# Reading an Interface: A Minibinder on SecB

The most distinctive residue of this site is a tyrosine on one of the target's helices. Its broad ring can lie against greasy side chains, while its hydroxyl can form hydrogen bonds. The target is the preprotein translocase subunit SecB from Peptoniphilus; SecB proteins are known as chaperones in bacterial protein export. The binder is a 67-residue minibinder. Every structure and every binding effect described here is computed, not measured.

Target sequence: MEKKNIDGIINFEDYRVLEVSYKLNKEFYPEDAINIKFDLGHGYQISDDQMLVQYGVKVFENAEKQNFPFEIKVIIEGLFTTKDSNVDFEKFLPNALAILFPYIRSIVSTYTAVANIAPLNLPTINTIQYLEDSKDKGEHLEDF

Starting binder sequence: MEELLTVKELLEIMKKEDYDHAIEFDADLSEDEIKQKLINRGFDLEKIDYKIFTVKQDQELIAVLIR

Folding the sequences together gives this model.
Amino acid sequence: MEKKNIDGIINFEDYRVLEVSYKLNKEFYPEDAINIKFDLGHGYQISDDQMLVQYGVKVFENAEKQNFPFEIKVIIEGLFTTKDSNVDFEKFLPNALAILFPYIRSIVSTYTAVANIAPLNLPTINTIQYLEDSKDKGEHLEDF
Amino acid sequence: MEELLTVKELLEIMKKEDYDHAIEFDADLSEDEIKQKLINRGFDLEKIDYKIFTVKQDQELIAVLIR
């Protein structure tokens, strides 16, 4: 009797931006190609018929020490709800992160585009792999 | 009567007036809460030169430009 298709039970209601931090590296010295370096972080809280999910990215962290042109941090929060009082919200966490990531990507692209540099487009993320990796590392937004 | 800026306008001010850091928060935070968040991050508000704006993304954000 295990059920598997419970995606239709959880609704994405909306998201909001919690924080954007954009810092220029005025000491940046142009070099050859720069590879994108970024880290992800997430958190969530579940109550009754709701799950709040926070999702964040840090791009080019420590830009001054690593000679990146800038650094940017974006943290957003999504609200997910259910009609079913017995839902296991944790099974939906990968889907929730996948729903939220395009908004993070859009924000990063916007700030880099208007800063007179080529838009920085974050690559596609394997959310299931990220979540498995984050269990080993103890990823927490409070360290973000 | 705060001026509502686009992201482009905010970054143009940042460049024109030589700010190197923009930190943006949800607009439902009070100015005192925003100042406290800056202090918690190690900014000395008496030593930094900063200015506060409102910026429109999909929502209104309060933006602090710092130099």

The tyrosine is Y111 of the target. Beside it on the same helix lie V114 and A115, and next to that helix runs a target strand from Y15 to L24, with K26 in the loop beyond. The starting binder lays its strand 1 along this target strand, with backbone hydrogen bonds from D20, A22 and E24 to L24, Y22 and V20. Its helix 1 covers Y111 and V114, largely through V7, K8 and L11. Helix 2 and the last strand add contacts at the edges.

Each variant is compared with the baseline, the best design so far. A variant predicted to bind better becomes the new baseline; any other is set aside.

## Strand 1 and the Q59 loop

The first variant combines D20A, in strand 1, with L61A, in strand 3. With D20A and L61A installed, the binder will prove far inferior, according to the prediction. In the baseline, D20 lies against the target's K26 and L61 covers V17; the variant gives no reliable bound arrangement. Alanine removes the negative charge beside K26 and shortens the greasy side chain over V17, so either loss may contribute. The baseline stands.

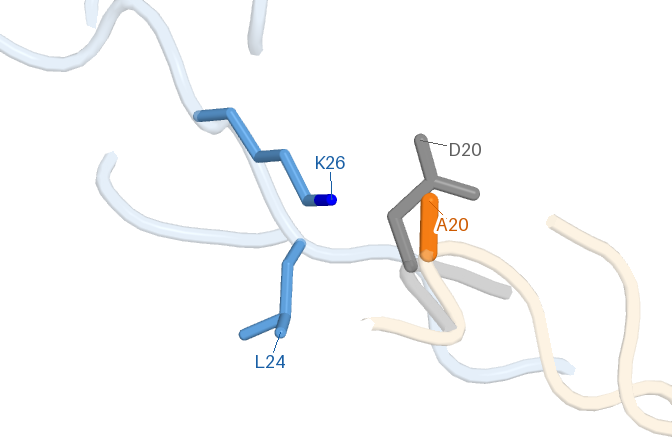
D20A modelled onto the earlier design's pose, with the old side chain gray, the new one orange and target residues L24 and K26 blue. Each close-up shows one of several predicted models, with close polar atoms joined by dashes; the text follows the consensus of the predictions, so the two can differ.

The next variant pairs I23M, in strand 1, with Q59E, in a loop. I23M and Q59E together appear strongly detrimental to predicted binding. M23 gains firmer contact with the target's E19 and S21, where I23 only grazes them. E59 keeps the hydrogen bond to the backbone of V17 but no longer rests on R16 and V17. That lost contact may matter, though the pair cannot be separated. The baseline is unchanged.

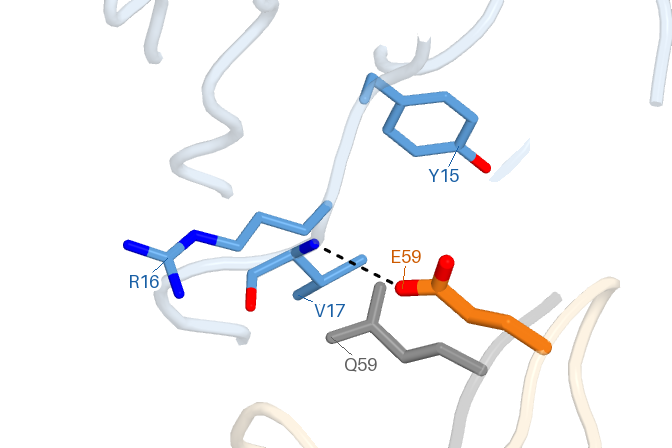
Q59E beside target residues Y15, R16 and V17.

H21W now joins I23M, two neighbors in strand 1. Binding to the target under H21W and I23M is predicted to be severely impaired. H21 hydrogen-bonds to the target's S21 and lies over K23; W21 keeps only the K23 contact. M23 touches S21, while D20 loses its contact with K26 and E24 its contact with Y111. Tryptophan's bulk may disturb its surroundings, but M23 could share the blame. The baseline remains.

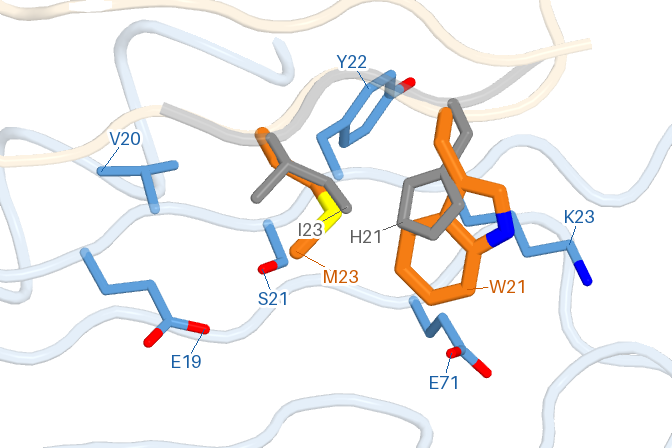
H21W and I23M beside target residues E19, V20, S21, Y22, K23 and E71.

The same histidine is next changed alone, to aspartate. Applied to this binder, H21D is predicted to be highly detrimental to binding the target. No dependable pose emerges, so there are no new contacts to compare. The negative charge should, if anything, suit nearby K23, so charge does not explain the result; losing the histidine's hydrogen bond to S21 is a possible cause. The baseline keeps H21.

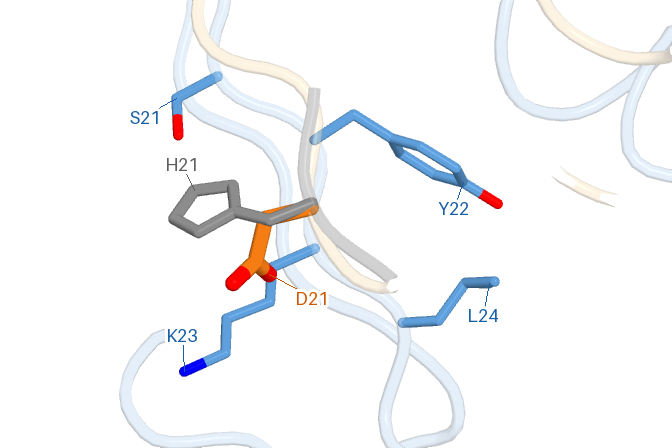
H21D modelled onto the earlier design's pose, beside target residues S21, Y22, K23 and L24.

## The end of helix 1 and its loop

This variant carries K15Y, near the end of helix 1, and D18P, in the loop that follows. With K15Y and D18P installed, the binder will prove far inferior, the model predicts. K15 just reaches the target's N116, whereas D18 holds K26 through both a salt bridge and a backbone hydrogen bond. The variant has no trustworthy pose. Proline carries no charge to pair with K26, which may be costly, but the two changes arrive together. The baseline stays.

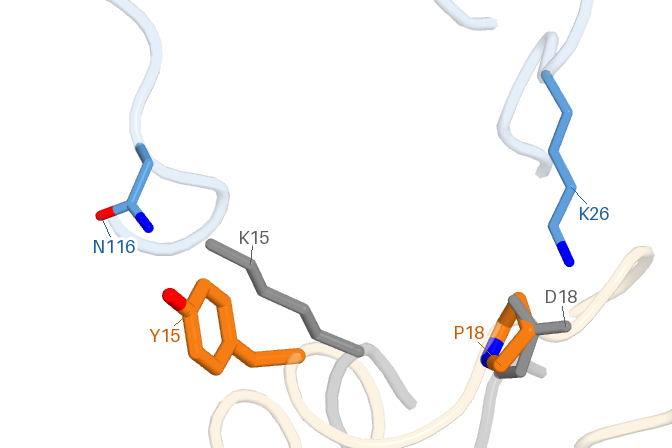
K15Y and D18P modelled onto the earlier design's pose, beside target residues K26 and N116.

K15Y returns, now with Q59R in the later loop. K15Y and Q59R together appear inconsequential for predicted binding. The binder's new tyrosine lies on the target's L24. R59 gives up the contacts of Q59 with R16 and V17, and instead forms a salt bridge with the target's D14 and a hydrogen bond to the backbone of Y15. F25 loses its contact with E19, and D26 its salt bridge with R16. New contacts may offset lost ones. With no predicted gain, neither change is carried forward.

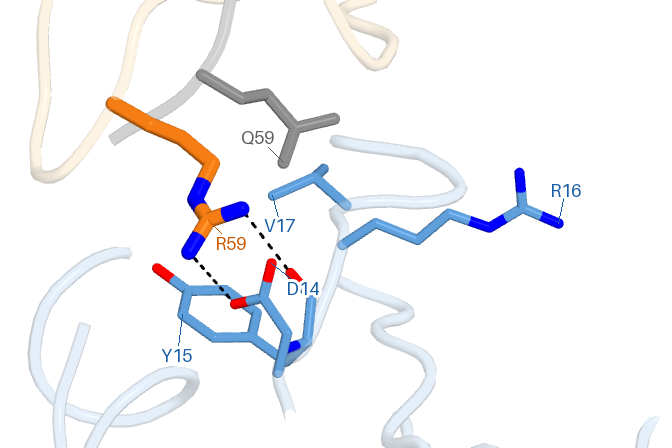
Q59R beside target residues D14, Y15, R16 and V17.

## The far end of strand 1 and helix 2

F25, toward the far end of strand 1, becomes isoleucine. Binding to the target under F25I is predicted to be impaired. F25 lies against the target's E19; I25 loses that contact and only brushes L18. The likely reason is reach, since isoleucine is smaller and has no ring. F25 stays in the baseline.

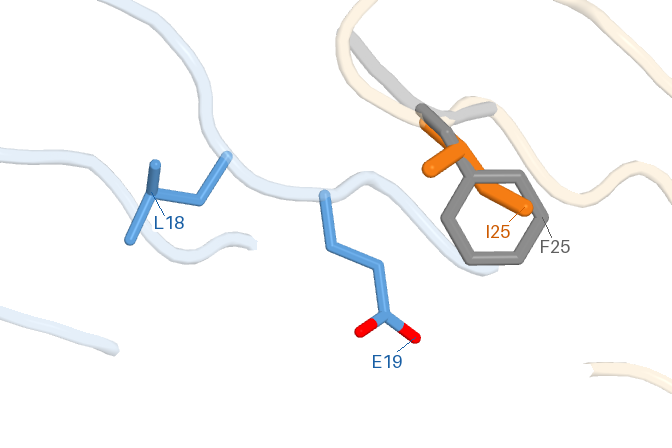
F25I beside target residues L18 and E19.

Two more distant positions change next: R41G in helix 2 and L61F in strand 3. Applied to this binder, R41G and L61F together are predicted to be highly detrimental to binding the target. R41 forms a salt bridge with the target's E19, although it also sits near the like-charged K73, and L61 covers V17. The variant finds no convincing bound pose. Glycine has no side chain with which to pair with E19, a plausible loss, but the effect of the larger ring at 61 is not isolated. The baseline holds.

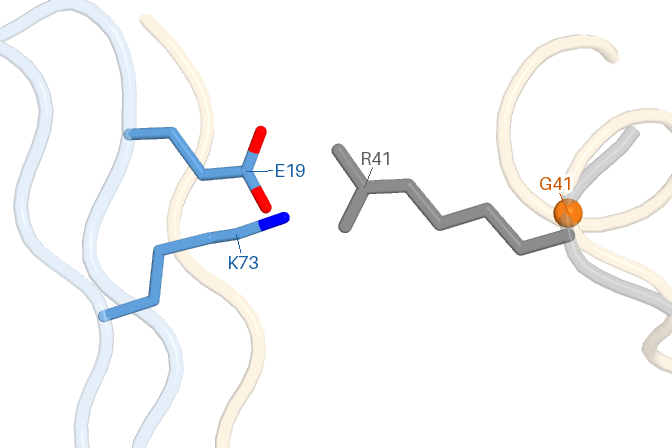
R41G modelled onto the earlier design's pose, beside target residues E19 and K73.

H21Y and D26E now change two strand 1 positions at once. With H21Y and D26E installed, the binder will prove inferior, by prediction. Y21 touches the target's Y22 and K23 but lacks the histidine's hydrogen bond to S21. E26 keeps the salt bridge with R16, as expected of another acid. F25 also loses its contact with E19. The missing bond to S21 may contribute, though the variant does not isolate it. The baseline is kept.

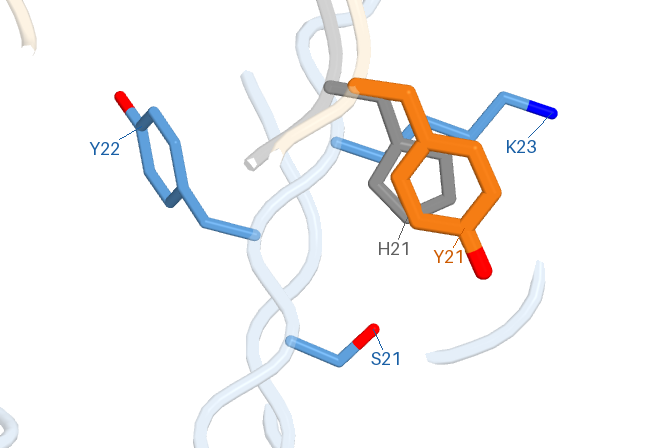
H21Y beside target residues S21, Y22 and K23.

## The surface around Y111

L11, in the middle of helix 1, becomes glutamate in L11E, again alongside D26E. L11E and D26E together appear strongly detrimental to predicted binding. L11 rests on the target's Y22, Y111 and V114, a largely greasy surface. The variant yields no reliable pose. A negative charge probably fits poorly against that surface, but this test alone does not separate the two changes. L11 remains in the baseline.

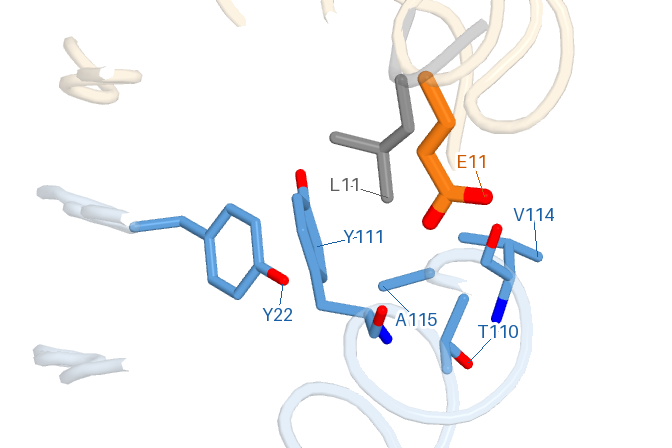
L11E modelled onto the earlier design's pose, beside target residues Y22, T110, Y111, V114 and A115.

Across from the same tyrosine, strand 1 takes the single change E24F. Binding to the target under E24F is predicted to be improved. E24 touches V20 and Y111 and hydrogen-bonds to Y111. F24 gives up that hydrogen bond but keeps both contacts and the backbone hydrogen bond with V20. I23 gains contact with S21, while L11 loses Y22. An uncharged aromatic ring probably suits the ring of Y111 better than an acid does. E24F is carried forward in the new baseline.

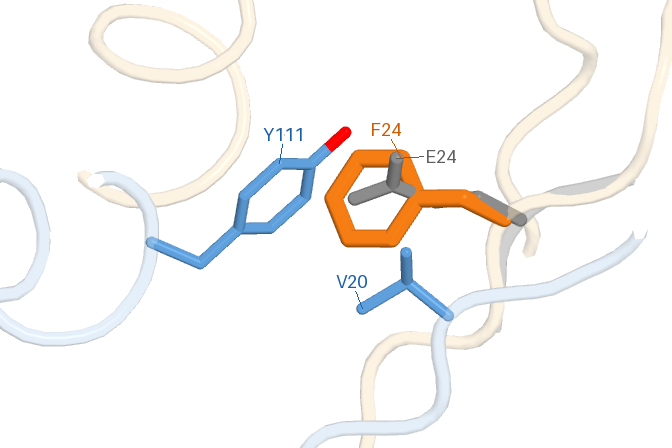
E24F beside target residues V20 and Y111.

Position 24 changes again, from phenylalanine to histidine. Applied to this binder, F24H is predicted to be highly detrimental to binding the target. H24 keeps the backbone hydrogen bond with V20, touches V20 and Y111, and even adds a hydrogen bond to Y111. Yet I23 loses E19 and S21, and F25 loses E19. The more polar ring may suit this spot less, although the contacts at position 24 itself do not show a loss. F24 stays.

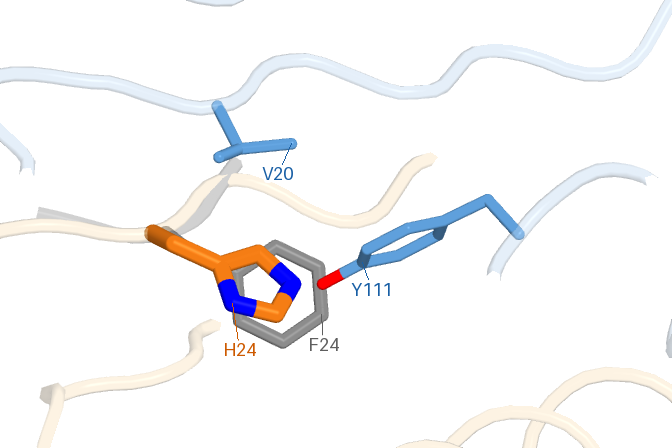
F24H beside target residues V20 and Y111.

## The middle of strand 1

A22, central in strand 1, becomes the longer, polar glutamine. With A22Q installed, the binder will prove far inferior, the computation suggests. Q22 keeps the backbone hydrogen bond with the target's Y22 and adds side-chain contact with it. D20 gains a salt bridge with K26, as D18 loses its backbone hydrogen bond there. These contacts do not account for so large a drop; crowding by the bigger side chain is one possibility. A22 stays.

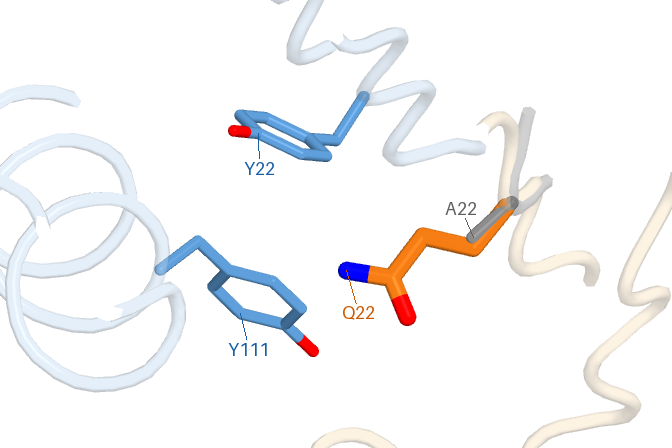
A22Q beside target residues Y22 and Y111.

H21D is tried on the new baseline, together with T54I in strand 2. H21D and T54I together appear strongly detrimental to predicted binding. D21 still touches the target's K23 but has no hydrogen bond to S21, which may again be the cost. Residue 54 has no steady target contact before or after. D20 trades its contact along K26 for a salt bridge. The baseline is untouched.

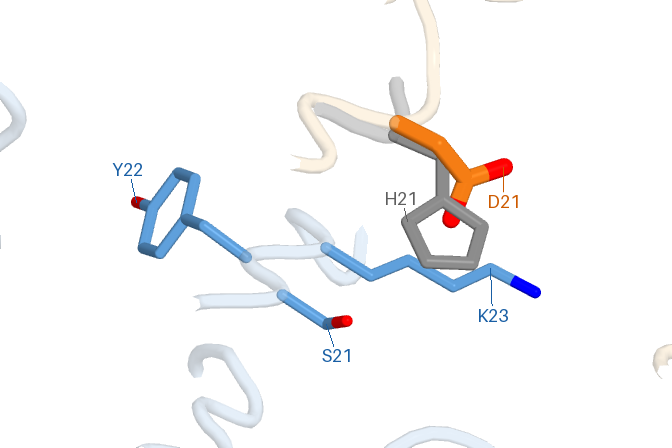
H21D beside target residues S21, Y22 and K23.

D20E lengthens an acid in strand 1, while Q59H places a ring in the loop. Binding to the target under D20E and Q59H is predicted to be severely impaired. E20 keeps its contacts with L24 and K26 but comes near the like-charged E64 of the target. H59 shifts from R16 and V17 to Y15. D28 also loses its salt bridge with R16. Repulsion from E64 may contribute, but the pair leaves this unresolved. D20 and Q59 stay.

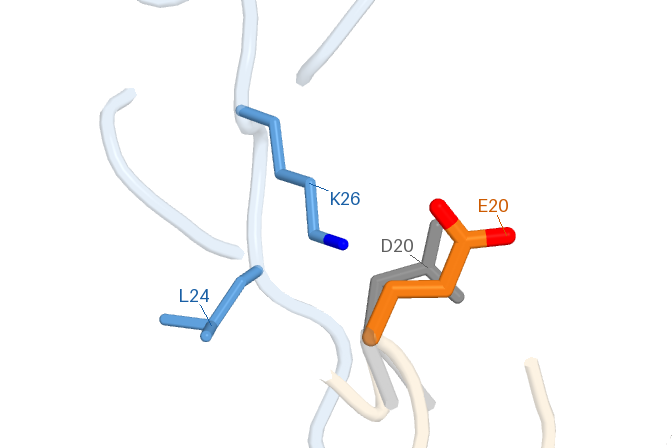
D20E beside target residues L24 and K26.

## Helix 1 and the charged edges

L11F, in helix 1, comes with R41K, in helix 2. Applied to this binder, L11F and R41K together are predicted to be beneficial for binding the target. In the current baseline L11 touches V114 and A115; F11 touches those and also Y22 and Y111. K41 keeps the salt bridge with E19, and the nearby like charge of K73. The larger aromatic side chain offers a likely reason, though the changes are not tested apart. Both enter the new baseline.

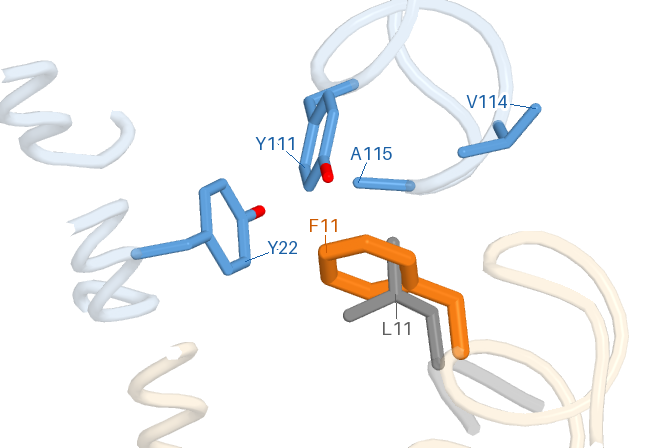
L11F beside target residues Y22, Y111, V114 and A115.

K15E reverses the charge near the end of helix 1. With K15E installed, the binder will prove roughly equivalent, by prediction. K15 lies against the target's N116, and E15 only skims it. N116 is uncharged, which may be why the reversal matters little. The baseline keeps K15.

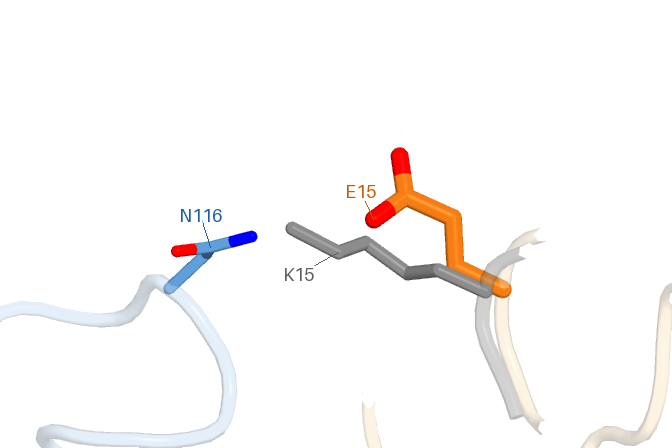
K15E beside target residue N116.

D26E now stands alone, near the end of strand 1. D26E appears inconsequential for predicted binding. Both acids form a salt bridge with the target's R16, a likely reason for the small effect, even though D28 loses its own bridge to R16. This makes D26E a less likely culprit in the earlier pairs with H21Y and L11E, although those used a different baseline. D26 stays.

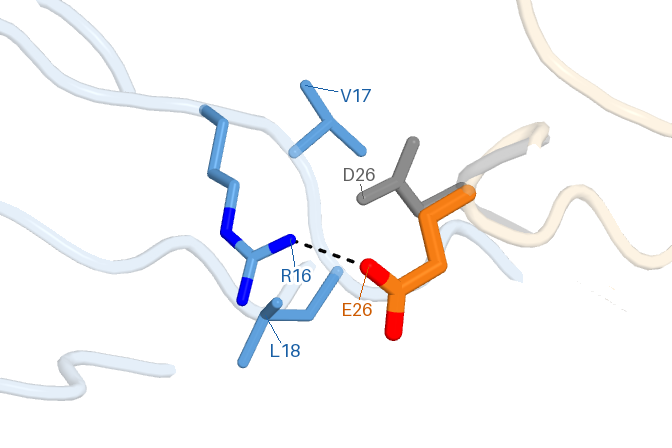
D26E beside target residues R16, V17 and L18.

K8R, in helix 1, is paired with D28W, in a loop. Binding to the target under K8R and D28W is predicted to be about the same. R8 keeps the contact with the target's V114 and the positive charge. W28 gives up the salt bridge with R16 and finds no steady partner. That bridge may be worth little here, unless K8R hides its loss. Neither change is carried forward.

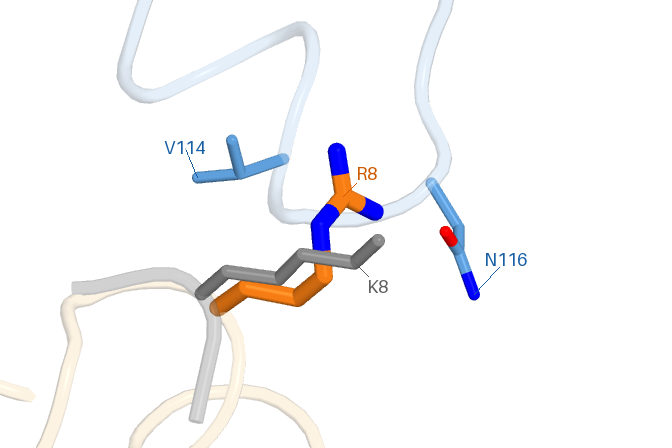
K8R beside target residues V114 and N116.

The overall best design is therefore the starting binder with E24F, L11F and R41K, and it is predicted to bind better than the start.

Final binder sequence: MEELLTVKELFEIMKKEDYDHAIFFDADLSEDEIKQKLINKGFDLEKIDYKIFTVKQDQELIAVLIR

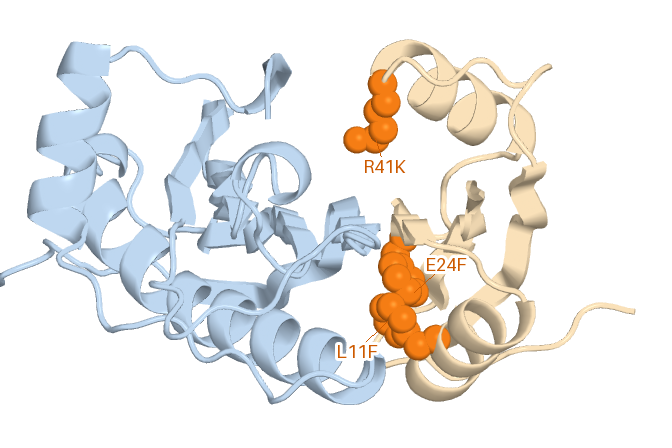
The whole final complex, with the target pale blue, the binder pale orange and the side chains that differ from the start shown as orange spheres.

## What this target wants from a binder

The predictions favor greasy, aromatic side chains around the target's Y111. At position 24, phenylalanine is favored over both glutamate and histidine, although each of those can hydrogen-bond to Y111. At position 11, phenylalanine appears in a favored pair and glutamate in a strongly disfavored one, so a greasy residue is the safer choice.

Along strand 1, the predictions favor a small residue at 22 and histidine at 21, where it meets S21 and K23. Aspartate at 21 fails by itself, and tryptophan and tyrosine fare badly in pairs. Phenylalanine at 25 is favored over isoleucine. Aspartate at 20 is worth keeping beside K26, since alanine and glutamate both appear in strongly disfavored pairs. Isoleucine at 23 is also the cautious choice, because methionine appears only in such pairs.

At the edges, charge should match the target. An acid at 26 suits R16, whether aspartate or glutamate. A positive residue at 41 can pair with E19, and lysine is acceptable there. Aspartate at 18 pairs with K26, and proline there is best avoided, though it is tested only alongside K15Y. Leucine at 61 is the cautious choice over V17, as alanine and phenylalanine are each seen only in disfavored pairs. Position 59 is less clear: glutamine is safe, arginine is tolerated in one pair, and glutamate and histidine occur in poor ones.

Position 15 is forgiving, and 8 and 28 tolerate a joint change. The broad lesson is to protect the strand pairing and the greasy surface around Y111 first, and not to judge a change by its count of hydrogen bonds alone.